# Designing a minibinder against ribosomal protein bL12

The target is bacterial bL12, a protein of the large ribosomal subunit that helps recruit translation factors. The site is a mostly helical surface where exposed hydrophobic side chains lie among lysines.

Target sequence: MSKVESILKELKDLTLVEASELVKAIEEEFDVSAVAAPVAMAAGPVAGGETAVVEEKSEFTVKVTEVPADKKIAVIKAVKNILNIGLAEAKSKVESAPFVVAENVKKEDAEQYKTDLSGAGATVAME

Starting binder, 80 residues: SEAERELRRQQAMIFELIDLAKNPEEFEEEIEEPMDVYEVLKGKVERGEEFSEEDKRKLAENGRRMVELREKIIERLRSQ

Binder helices 1 and 2 cover target I73 and L87 and place acidic side chains near the surrounding lysines. All structures and outcomes here are computational predictions, not measurements. Each candidate makes one substitution in the reference, the best design so far, and is compared with it.

## Helix 1 and the hydrophobic patch

I14A shortens a binder isoleucine that rests against target I73. For this variant, the interface is predicted to bind worse, and the starting design stays the reference. Alanine hardly reaches I73, so lost hydrophobic packing is the likely cause.

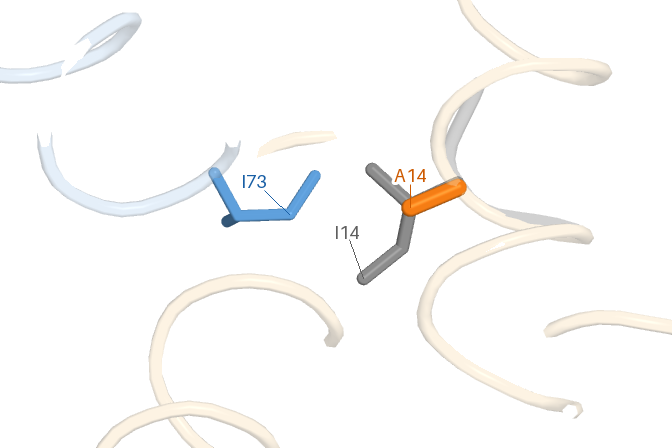
I14A beside target I73, with the old side chain in gray, the new one in orange and target residues in blue. Dashes in these pictures mark polar contacts in a single prediction; only those that persist from model to model count as bonds in the text.

F15L replaces a binder phenylalanine that lies against target K72, I73, I76 and K91. The substitution is predicted to help binding, and this candidate becomes the reference. Leucine keeps all those partners except I76, while binder E28 shifts its packing from target G86 to K80. A smaller, aliphatic side chain may fit more easily between the lysine stems.

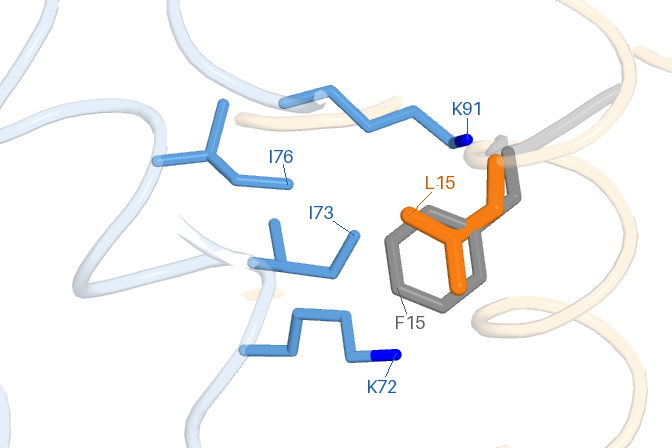
F15L with target K72, I73, I76 and K91.

I18S puts serine in place of a binder isoleucine touching target L87, A88 and K91. In this variant, predicted recognition of the target is far poorer than in the reference. Serine retains only the L87 contact, and its small polar side chain probably leaves nonpolar surface uncovered.

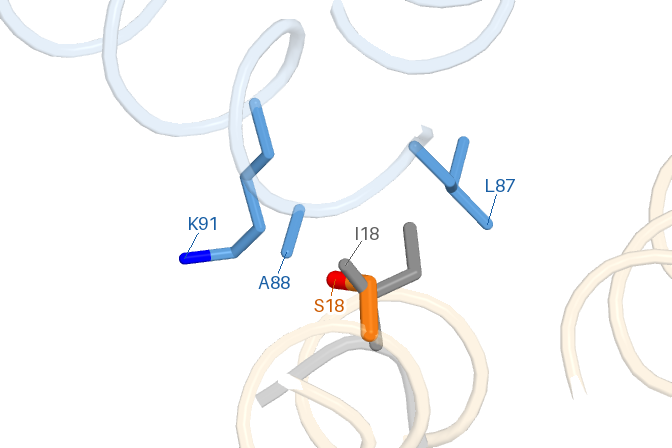
I18S with target L87, A88 and K91.

## Around target K80 and I73

E32Y, on binder helix 2, replaces a glutamate that forms a salt bridge with target K80. The modelled interface binds about as well as before, so the reference keeps E32. Tyrosine hydrogen-bonds to K80 and lies against both it and target L87, and binder K22 gains contact with target A88. However, binder E28 loses its packing and salt bridge with K80, so gains and losses may cancel.

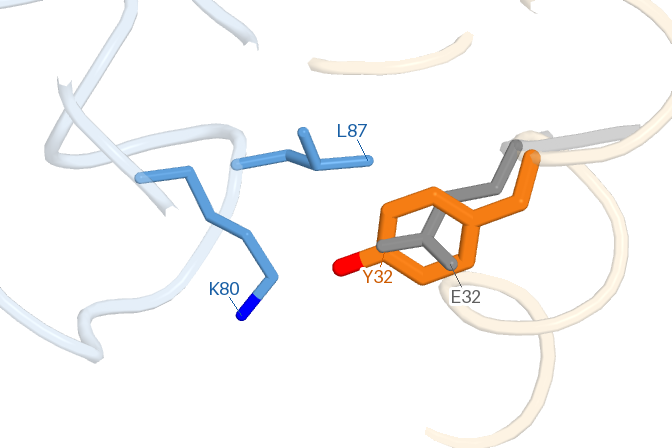
E32Y with target K80 and L87.

I14M returns to the helix 1 isoleucine that meets target I73. Evaluated computationally, this substitution hurts binding. Methionine still reaches I73 and binder E28 regains target G86, but binder E39 loses its contact with I73. Taken with alanine, this suggests that position 14 depends on isoleucine's branched shape as well as its hydrophobicity.

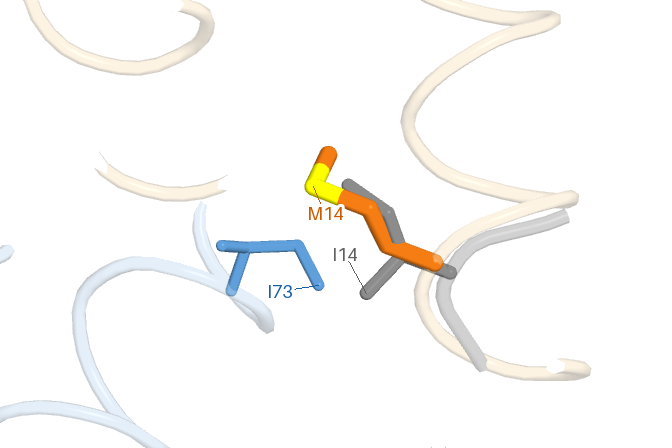
I14M beside target I73.

E32Q removes the charge from the binder glutamate paired with target K80. Predicted recognition is about equal to that of the reference, which is retained. Glutamine only grazes target K77, K80 and L87, and binder E28 moves its packing from K80 to target G86. As with tyrosine, the salt bridge from position 32 appears dispensable.

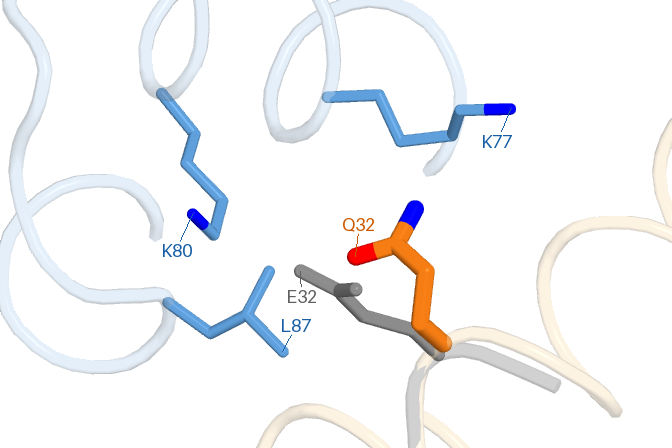
E32Q with target K77, K80 and L87.

## The edge at target D70 and K71

E46P replaces a binder helix 2 glutamate that pairs with target K71 but also sits near the like charge of target D70. For this variant, the interface is predicted to bind far worse. Proline makes no lasting contact, and the binder shifts on the target. Proline lacks the amide hydrogen used in helical hydrogen bonding and restricts the backbone, so it may distort this part of the helix.

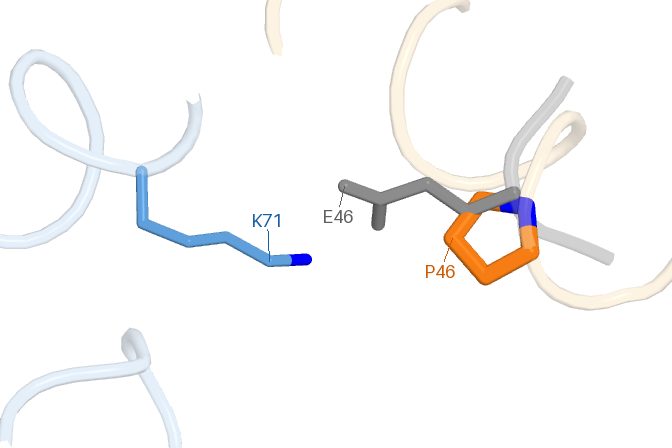
E46P near target K71.

K42L, one turn earlier, replaces a binder lysine that lies against target D70 and forms a salt bridge with it. The substitution is predicted neither to help nor to hurt binding, and is not kept. Leucine only brushes D70, which suggests that this ion pair contributes little, as is common where water competes for the charges.

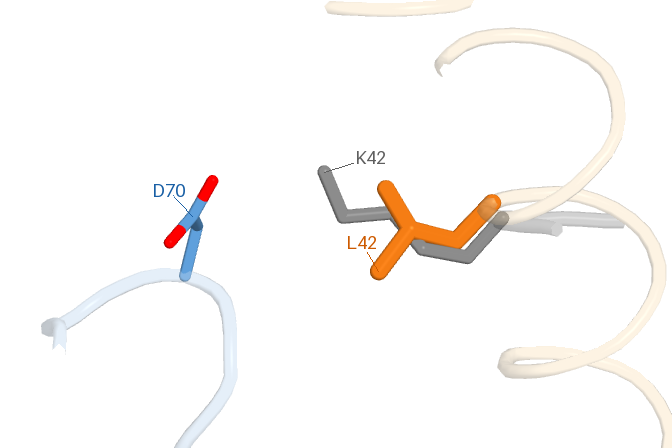
K42L near target D70.

## Both sides of target I73

L15R puts a positive charge where the binder's leucine touches target K72, I73 and K91. In this variant, modelled recognition is poorer than in the reference. Arginine keeps only the K91 packing and brings its charge close to K72. Repulsion and the lost I73 contact probably outweigh a new contact between binder E32 and target K80.

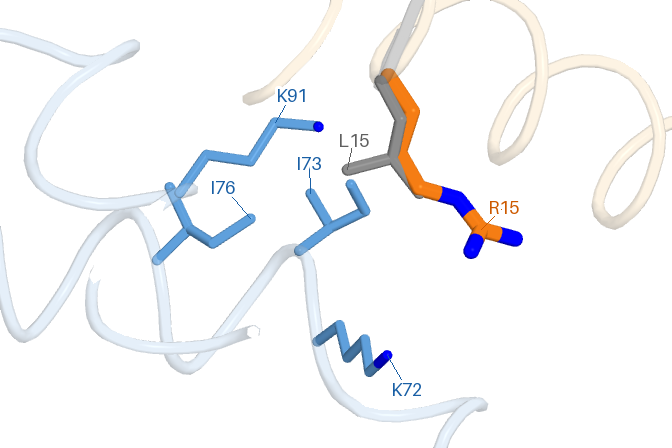
L15R with target K72, I73, I76 and K91.

E39I replaces a binder helix 2 glutamate that touches target I73 and A74 and hydrogen-bonds to the A74 backbone. The interface is predicted to bind better, and this candidate, carrying F15L as well, becomes the reference. Isoleucine gives up the hydrogen bond but lies against target I73, A74 and K77. Binder E32 also gains a salt bridge with K77 and packing against target K80. A nonpolar side chain likely suits this surface because it covers hydrocarbon without the cost of partly burying a charge.

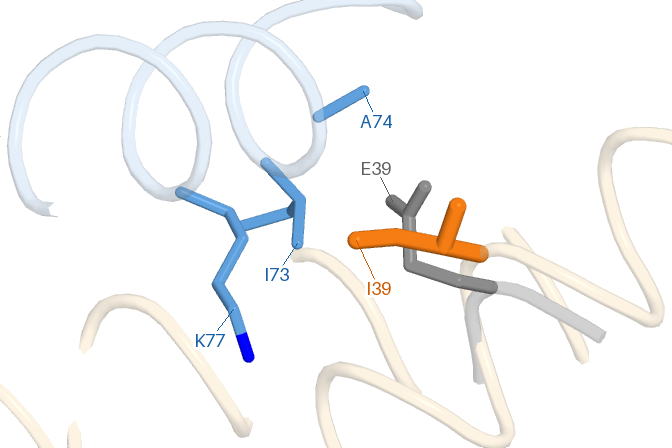
E39I with target I73, A74 and K77.

Q11M replaces a binder helix 1 glutamine that touches target I73 and hydrogen-bonds to the backbone of target A69. Computed binding is essentially unchanged, so Q11 stays. Methionine keeps the I73 contact without the hydrogen bond, implying that the bond is not essential.

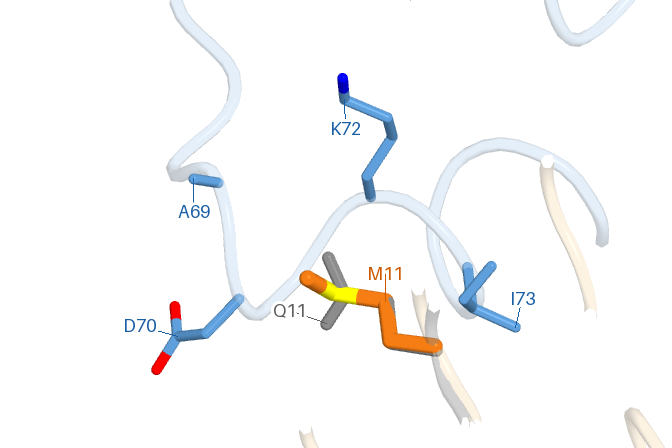
Q11M with target A69, D70, K72 and I73.

## Helix 3 and the surroundings of the site

E71R reverses a charge on binder helix 3, at a position with no stable target contact. Predicted recognition about matches that of the reference, which stays as it is. Arginine also finds no partner, presumably because it is too far from the target.

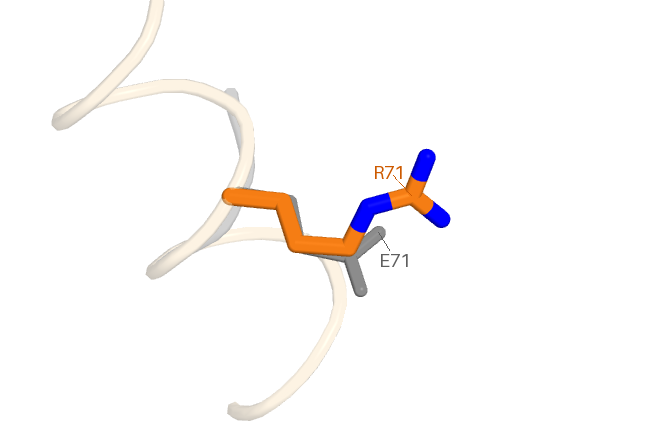
E71R, with no target residue close enough to show.

K56R exchanges another binder helix 3 residue that does not engage the target. For this variant, the interface is expected to bind no differently, and K56 stays. Arginine preserves the charge and adds no contact, which probably explains the result.

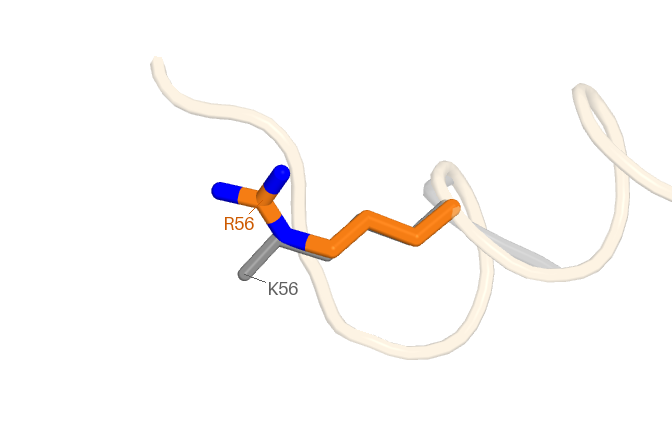
K56R, with no target residue near enough to draw.

K22S shortens a binder helix 1 lysine that has no persistent target contact in the reference. In the prediction it neither helps nor hurts binding, and it is not carried forward. Serine does not engage the target either, so there seems to be little to gain or lose.

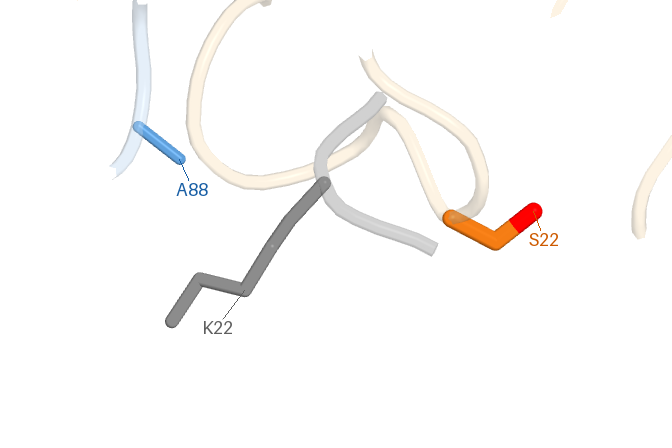
K22S near target A88.

## Across the site, from target K71 to K91

E46T revisits the binder glutamate near target D70, which now both packs against and forms a salt bridge with target K71. Predicted recognition is about equal to that of the reference, and E46 stays. Threonine only skims K71, so losing an attraction may be offset by relieving the repulsion from D70. This also suggests that proline's penalty comes from the backbone more than from the missing salt bridge.

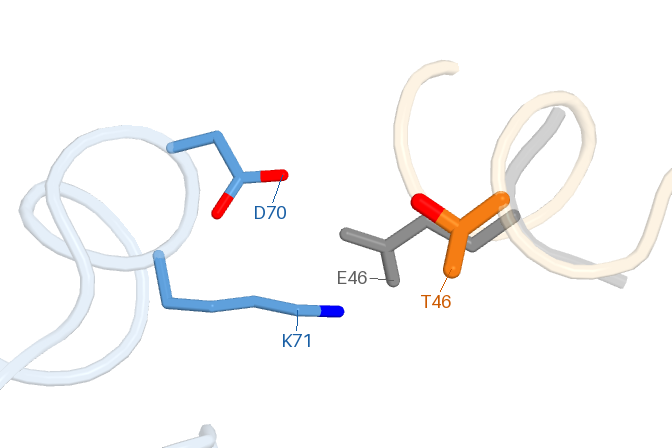
E46T with target D70 and K71.

E28Y replaces a binder helix 2 glutamate that lies over target G86 and L87 and hydrogen-bonds to the L87 backbone. The modelled interface binds much as before, so the reference is unchanged. Tyrosine keeps the packing and bonds to the backbone of target A88 instead, while binder E32 loses its salt bridge with target K77. One backbone hydrogen bond apparently stands in for the other.

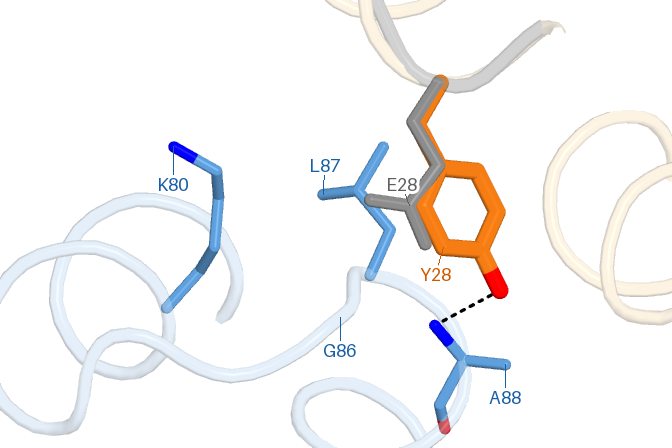
E28Y with target K80, G86, L87 and A88.

L15W places a large aromatic ring where the binder's leucine meets target K72, I73 and K91. This substitution is predicted to hurt binding. Tryptophan keeps those partners and adds target I76 and E95, and binder I18 also reaches I76, so the contacts alone do not explain the loss. Since phenylalanine also trails leucine, aromatic bulk may fit this space less comfortably.

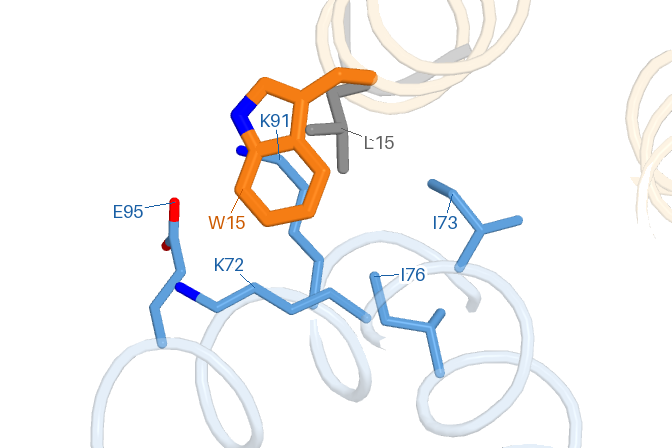
L15W with target K72, I73, I76, K91 and E95.

## The interface as a whole

The best design carries F15L and E39I. It is predicted to bind far better than the starting design, and its interface is modelled with confidence.

Final sequence: SEAERELRRQQAMILELIDLAKNPEEFEEEIEEPMDVYIVLKGKVERGEEFSEEDKRKLAENGRRMVELREKIIERLRSQ

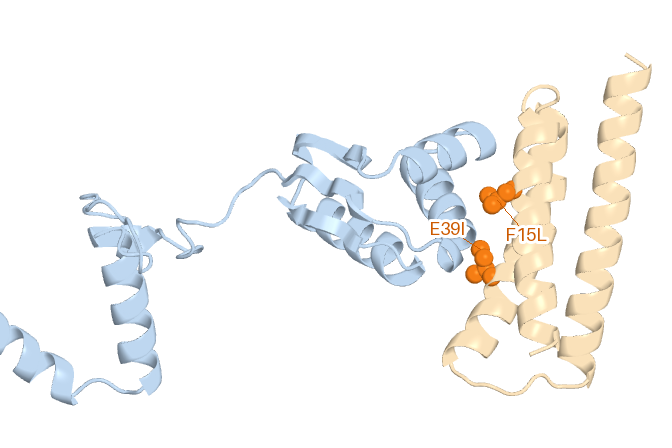
The final complex, with the target in pale blue, the binder in pale orange and the substituted side chains L15 and I39 as orange spheres.

The predictions favor aliphatic side chains over target I73, L87 and the neighboring lysine stems: isoleucine at binder positions 14, 18 and 39, and leucine at 15. Binder I31, M35 and Y38 complete this surface, and binder D19 and D36 pair with target K91 and K77 respectively, although no candidate tests these positions.

The polar contacts from binder positions 11, 28, 32, 42 and 46 appear more negotiable, since each tolerates at least one replacement. The predictions disfavor small side chains at 14 and 18, methionine at 14, aromatic bulk or a positive charge at 15, and proline at 46. Above all, they favor hydrophobic side chains of well-matched size and shape, presented on undisturbed helices.